# Designing a minibinder for the molybdate/tungstate import ATP-binding protein WtpC

Target, WtpC from the TACK group: MESDLMIAVKSLKKSFDNEPVVDEVSFSVRKGETLAIVGPNGAGKTTILRMIAGLIEPDQGVIEVRGRVSMVPQENLLLPWRSLRYNIGLGLKFSGMPEKERNFVVEEVADIMGIKEYLEMNPWKVSGGTARKAAIARALAIKPDVLLLDEPFTGLDIDSRKSLFLTLIKLKPRITMILVTHNMEEVNMLANRVLILTPRPARVSREILVESF

Starting binder: MRRRRFRRDDRERTDRLIERALEALEEVLEEFDEGNGEGGSEENKKVARQFIKFAEFLVNMLAHNEERGKAALDEFIEDVRSGAVLKYLRRR

Predicted structure:
Amino acid sequence: MESDLMIAVKSLKKSFDNEPVVDEVSFSVRKGETLAIVGPNGAGKTTILRMIAGLIEPDQGVIEVRGRVSMVPQENLLLPWRSLRYNIGLGLKFSGMPEKERNFVVEEVADIMGIKEYLEMNPWKVSGGTARKAAIARALAIKPDVLLLDEPFTGLDIDSRKSLFLTLIKLKPRITMILVTHNMEEVNMLANRVLILTPRPARVSREILVESF
Amino acid sequence: MRRRRFRRDDRERTDRLIERALEALEEVLEEFDEGNGEGGSEENKKVARQFIKFAEFLVNMLAHNEERGKAALDEFIEDVRSGAVLKYLRRR
Repeated sequence: MESDLMIAVKSLKKSFDNEPVVDEVSFSVRKGETLAIVGPNGAGKTTILRMIAGLIEPDQGVIEVRGRVSMVPQENLLLPWRSLRYNIGLGLKFSGMPEKERNFVVEEVADIMGIKEYLEMNPWKVSGGTARKAAIARALAIKPDVLLLDEPFTGLDIDSRKSLFLTLIKLKPRITMILVTHNMEEVNMLANRVLILTPRPARVSREILVESF
Repeated sequence: MRRRRFRRDDRERTDRLIERALEALEEVLEEFDEGNGEGGSEENKKVARQFIKFAEFLVNMLAHNEERGKAALDEFIEDVRSGAVLKYLRRR
């Protein structure tokens, strides 16, 4: 059981300026699992993801990880004067990977995300859905063991949301994921398990198993 | 499994790196306002906020390797200074 865990979060607490945001949150994520964390806006969902990603330190509690964790922020943060190819390959480039090897990896993740034909385009020339897939491809390019998704469906039109759902469903068996969102309906087909958070400060209110097809 | 490492030693350097990016951006935005001549203060604030987010993202993406994070931000600053950003702003 413990050898199957990819993320373990134990008694996590975080405050900013003495205002509590996360209060005694515990959970774990197993290899191949997609965990959704659901709660109202401002509940502390993004703060939990940032702590798991190593971007901010908890005030109390322990976070244990297996392997590499990569985070996709809610905003795409693609450099608009650079191609999608450049953006997707950023992490590889600055890790020292030579251009030919980097291009091979970028093309692989772009193919997985269904955006390979857009690689030479700048982000402002593609749909919001294609830009979101490029941001996810960027996070995948470094070959993480766990992918963290912060509100990945928010701001997309209905067709783009459907397309992203189909893409994430295909990705699901290949990677462990944590998805944070405020929308329970979009989670039911993607998540294996759901944690429901209280309003801020975040506490786990309920844990729900979701049957997958 | 191992305990999560956190970026705590880079905070002051991150702030200085972001300040360098903002200085380069101010030069570009002054040139853009010169060519535009209007309402640039609010548009410049939106662009500046977006650039801060880009800089923070680049640093965070490489947070556990200070030299690589610095290199990524230096290339970002060169994009700003070389005119690539100005060309983007003028052509959108």

All structures and binding effects described here are computed predictions, not measurements.

## The junction of binder helices 2 and 3

Round 1. Binder A63 has no steady target contact, while R68 rests against target F94 and S95. What do A63→K and R68→G do together?

Prediction: The pair is helpful and gives the current lead. K63 hydrogen-bonds to the backbone of target G54, and G68 only grazes F94. Lysine's reach may be useful, but neither mutation is tested alone.

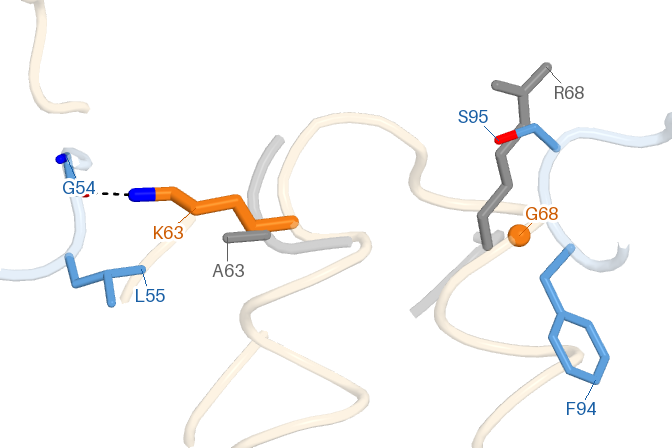
A63→K and R68→G near target G54, L55, F94 and S95, with old side chains gray, new ones orange and target residues blue. Dashes in these pictures mark polar contacts in a single prediction; the text goes by what most predictions agree on, which may be fewer bonds.

## Binder helices 2 and 4

Round 2. Binder K53 forms a salt bridge with target E75, and F54 lies along the target loop from L77 to W81. How do K53→G and F54→Q fare?

Prediction: They are harmless but bring no gain, so the lead stands. The salt bridge goes, and Q54 gives up target P80 and W81 while hydrogen-bonding to the L78 backbone. Binder F51 now covers P80 and W81, perhaps compensating.

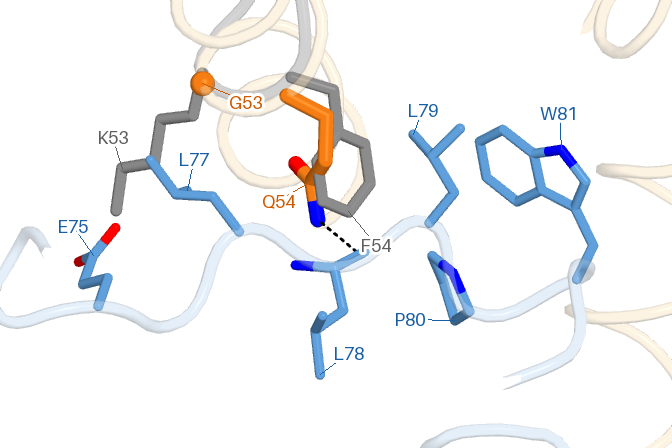
K53→G and F54→Q beside target E75 and L77 through W81.

Round 3. Binder R91 leans on target W124. What follows from R91→A?

Prediction: The mutation is harmless and is not kept. Alanine scarcely reaches W124, suggesting that the arginine's contact contributes little.

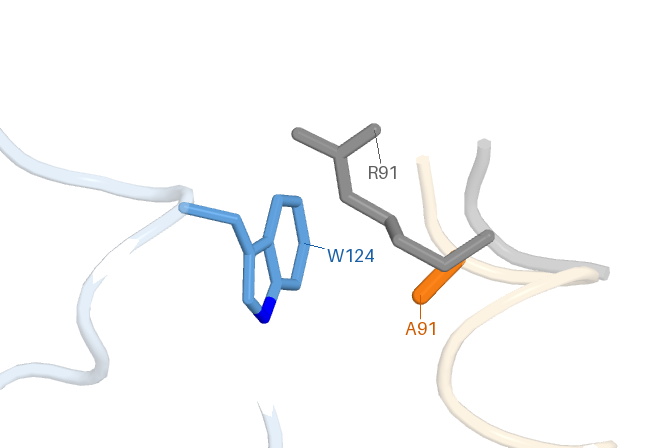
R91→A beside target W124.

Round 4. Binder F54 still lies against target L77 through W81. What about F54→W?

Prediction: Tryptophan is helpful and joins the lead. It packs against target L77, L79, P80 and W81 and hydrogen-bonds to the L78 backbone. Its indole probably succeeds by combining a broad nonpolar face, as phenylalanine has, with a hydrogen-bond donor, as glutamine has.

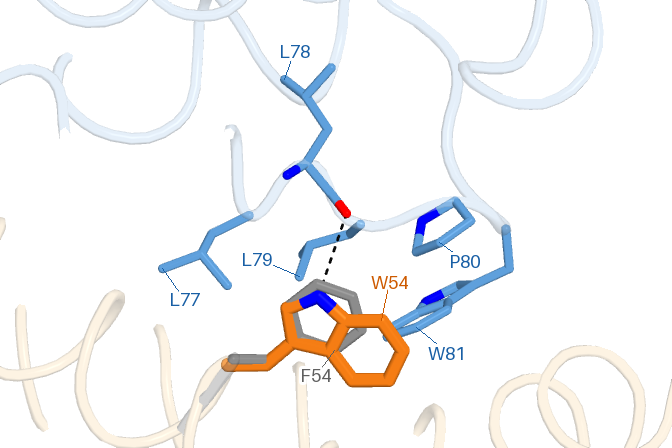
F54→W beside target L77, L78, L79, P80 and W81.

Round 5. Binder M61 sits against target L90 and G91. How does M61→R compare?

Prediction: This mutation is harmful and is dropped. Arginine leaves that patch and only brushes target S70, R138, A139 and I142, while binder F57 loses target P73. A charged group likely suits this nonpolar site poorly, especially with target R138 nearby.

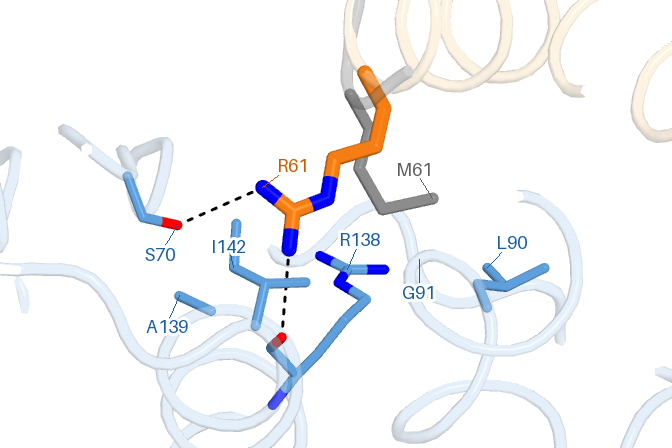
M61→R among target S70, L90, G91, R138, A139 and I142.

## The binder's N-terminal tail

Round 6. Binder R2 makes a backbone hydrogen bond with target V65, and R3 touches target V62. What is the effect of R2→K with R3→I?

Prediction: The pair is harmless, and the lead is unchanged. K2 keeps only a faint contact with V65, I3 shifts to target E64, and binder M1 loses target L5, M6 and I7. The tail seems to tolerate some rearrangement.

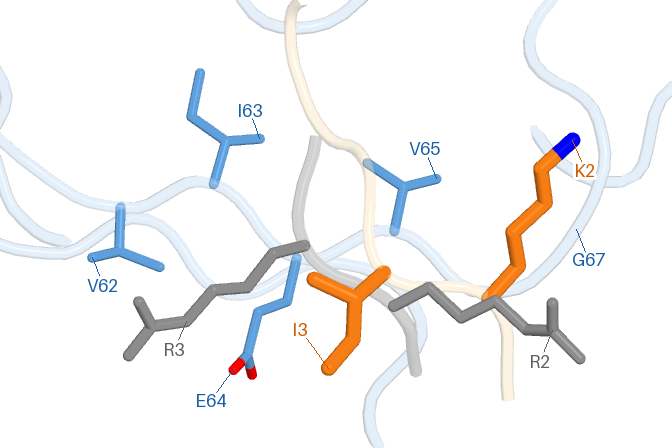
R2→K and R3→I along target V62 through V65 and G67.

Round 7. Binder R4 hydrogen-bonds to the backbones of target I52 and I63 and touches G54, I63 and V65. What happens with R4→V?

Prediction: Valine is harmless and is not adopted in this round. The I52 bond disappears, but the I63 bond and the packing on I63 and V65 remain, and binder R2 gains a bond to the target G67 backbone. Pairing with the target strand runs through the main chain, which may be why arginine is dispensable.

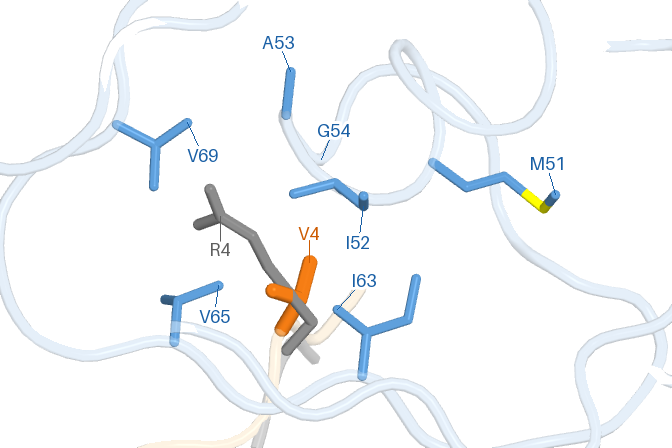
R4→V near target I52, G54, I63 and V65.

## Target P80, W81 and other sites

Round 8. Binder Y88 rests on target P80 and W124. What does Y88→F do?

Prediction: The swap is harmless, and the lead keeps tyrosine. Phenylalanine touches the same residues, so the ring apparently matters more than the hydroxyl.

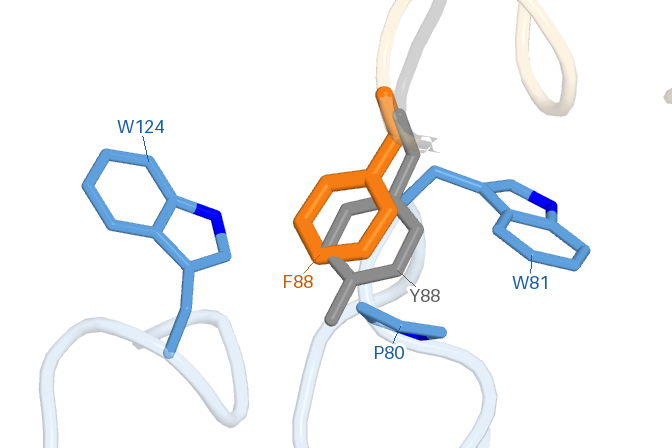
Y88→F beside target P80, W81 and W124.

Round 9. Binder V80 has no steady target contact, and R91 touches target W124. How does V80→I fare alongside R91→A?

Prediction: Together they are helpful, and both enter the lead. Neither new residue steadily touches the target, but binder F51 and Y88 gain contact with target W81, and F76 with target L79. Since R91→A was harmless on an earlier lead, isoleucine may be adjusting the binder's internal packing, though it is never tested alone.

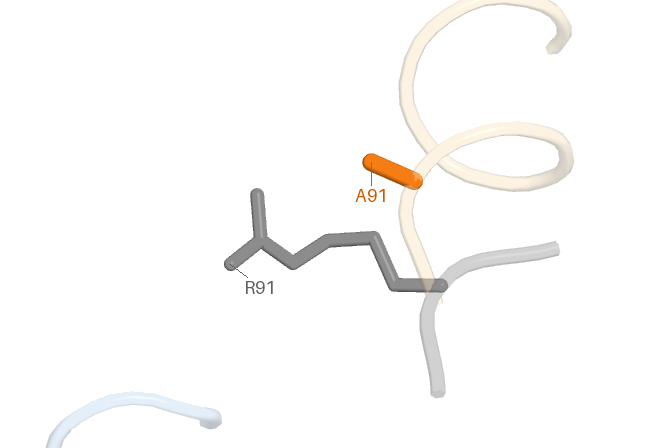
R91→A, with the old binder laid onto the new pose and no target residue close enough to draw.

Round 10. Binder W54 spans target L77 through W81, and F57 packs against target P73, L77 and R138. What comes of W54→A with F57→Y?

Prediction: The combination is harmful and is discarded. A54 reaches only L77, while Y57 keeps its neighbours and adds a hydrogen bond to the target M71 backbone. Losing the indole is a plausible cause, but tyrosine may share the blame.

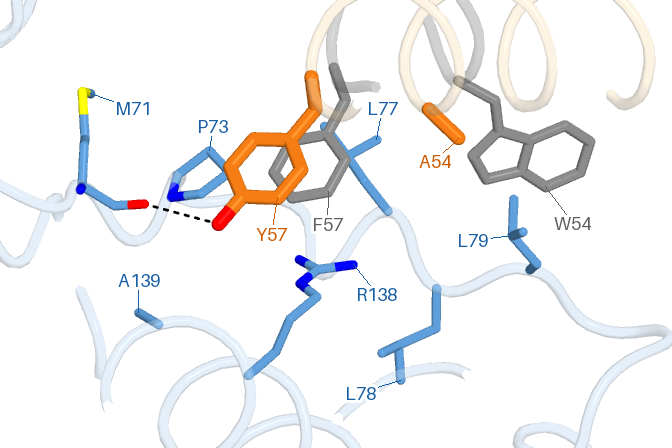
W54→A and F57→Y near target M71, P73, L77, L78, L79 and R138.

Round 11. Binder R4 still bonds to target I52 and I63, and A84 grazes target W81. What if R4→V is paired with A84→K?

Prediction: This pair is helpful and is carried forward. V4 behaves as in round 7, and K84 packs against W81 despite the like charge of target R82 nearby. Lysine's long carbon chain lying on the ring may explain the gain, since valine alone was harmless on an earlier lead, but A84→K is not isolated.

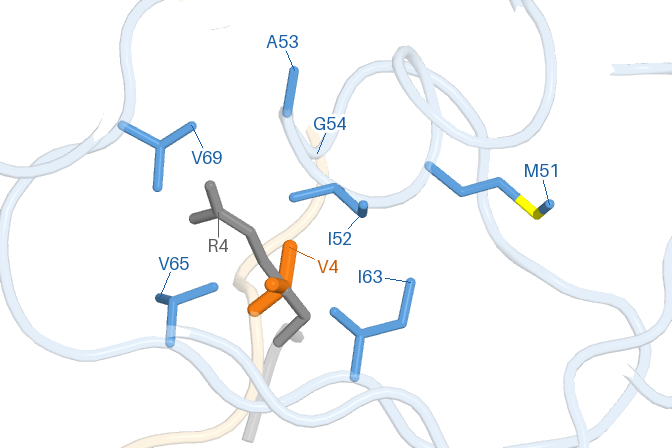
R4→V near target I52, A53, G54, I63 and V65.

## The binder's helices and tail

Round 12. Binder F76 touches both target L79 and W81. How does F76→W compare with the current lead?

Prediction: It is severely harmful and is rejected. W76 keeps W81 but loses L79, and binder K84 comes away from W81. The larger ring probably fits this space poorly.

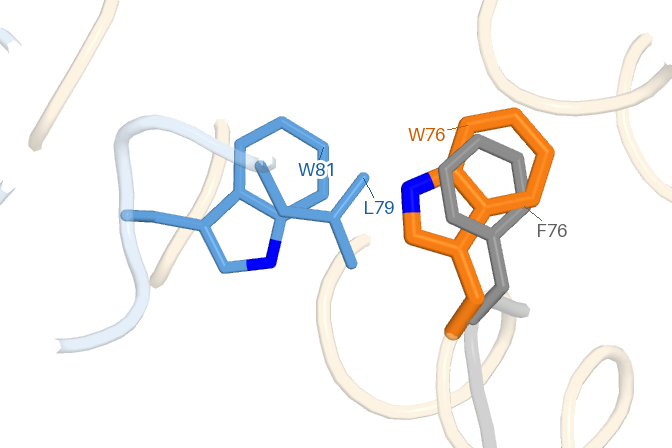
F76→W beside target L79 and W81.

Round 13. Binder R7 lightly touches target G54, and A71 packs against target F94. What do R7→I and A71→E do?

Prediction: The pair is very harmful, so neither is kept. I7 forms a backbone hydrogen bond with G54, and E71 trades F94 for a salt bridge with target K93. Binder L58 and M61 shift toward F94, losing target L90 and G91 respectively. Glutamate may disturb this nonpolar cluster, although the two mutations cannot be separated.

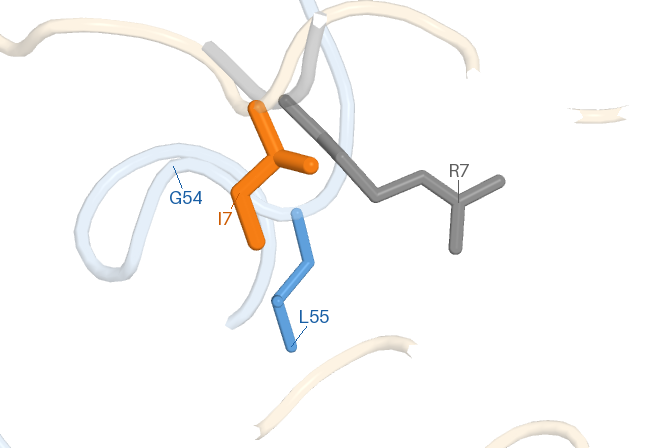
R7→I beside target G54 and L55.

Round 14. Binder E42 has no steady target contact, and F57 meets target P73, L77 and R138. What is the result of E42→A with F57→Y?

Prediction: These mutations are harmful, and the lead stays. A42 makes no steady contact, while Y57 keeps its packing and hydrogen-bonds to R138. The contacts do not explain the loss. Both designs with Y57 fare worse, which casts suspicion on the hydroxyl without isolating it.

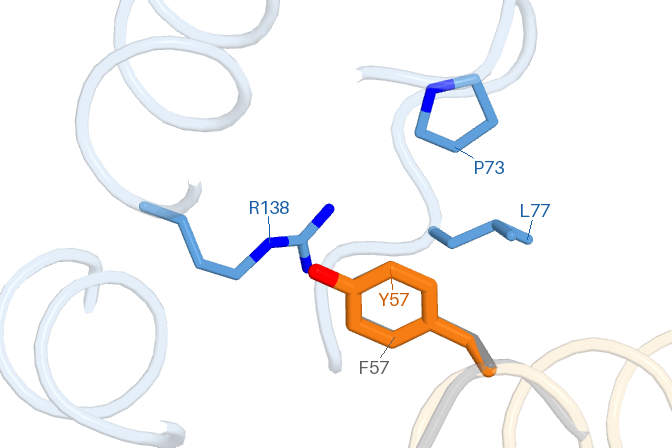
F57→Y beside target P73, L77 and R138.

Round 15. Binder F32 has no steady target contact, and F76 bridges target L79 and W81. How do F32→H and F76→W fare together?

Prediction: They are strongly harmful and are dropped. H32 has no steady contact either, and W76 now keeps L79 but loses W81, as does binder F51. Round 12 suggests that tryptophan could account for the damage by itself.

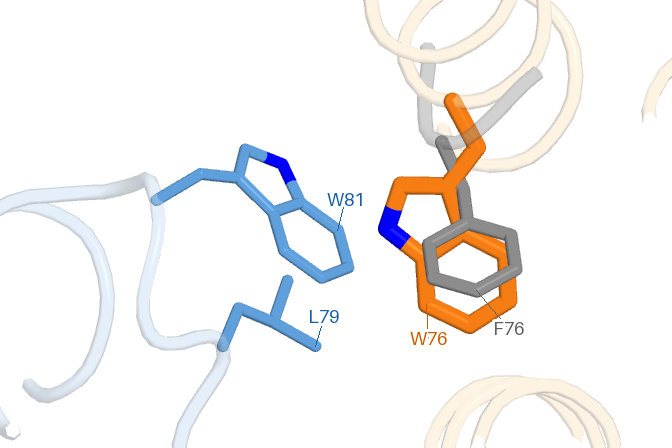
F76→W near target L79 and W81.

## What this target wants

The best design comes from round 11 and carries R4→V, F54→W, A63→K, R68→G, V80→I, A84→K and R91→A. It is predicted to be a large improvement on the start, with a confidently modelled interface.

Final binder: MRRVRFRRDDRERTDRLIERALEALEEVLEEFDEGNGEGGSEENKKVARQFIKWAEFLVNMLKHNEEGGKAALDEFIEDIRSGKVLKYLRAR

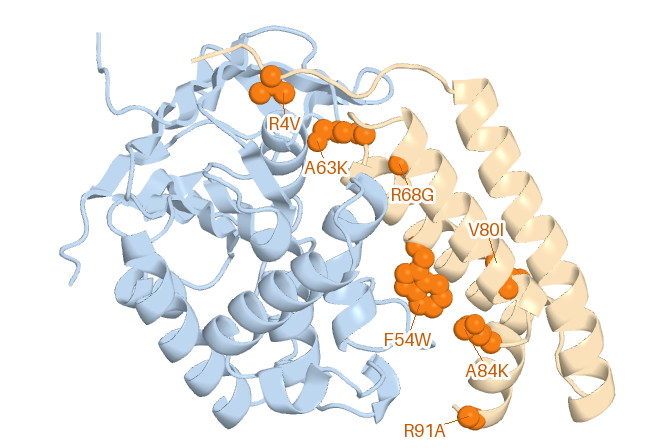
The final complex, with the target pale blue, the binder pale orange and side chains that differ from the start as orange spheres.

The predictions favor aromatic cover for the target loop from L77 to W81: tryptophan at binder 54, phenylalanine at 76, and tyrosine or phenylalanine at 88. They also favor keeping phenylalanine at binder 57, beside target P73 and R138, and methionine at 61, against target L90 and G91. Binder L58, L62, A71 and A72 complete the nonpolar face on target L90 and F94.

At the edges, binder E75 and D79 form salt bridges with target K93 and R82, though neither is varied. Lysines at binder 63 and 84 and isoleucine at 80 appear in helpful pairs. The tail pairs with the target strand through its backbone and accepts several side-chain changes, and binder 91 needs no long side chain.

The predictions argue most directly against tryptophan at binder 76 and arginine at 61. Alanine at 54, tyrosine at 57, and isoleucine at 7 with glutamate at 71 are suspect from paired mutations. Several harmful designs gain a hydrogen bond or salt bridge, so a new polar contact alone is a poor guide to predicted binding.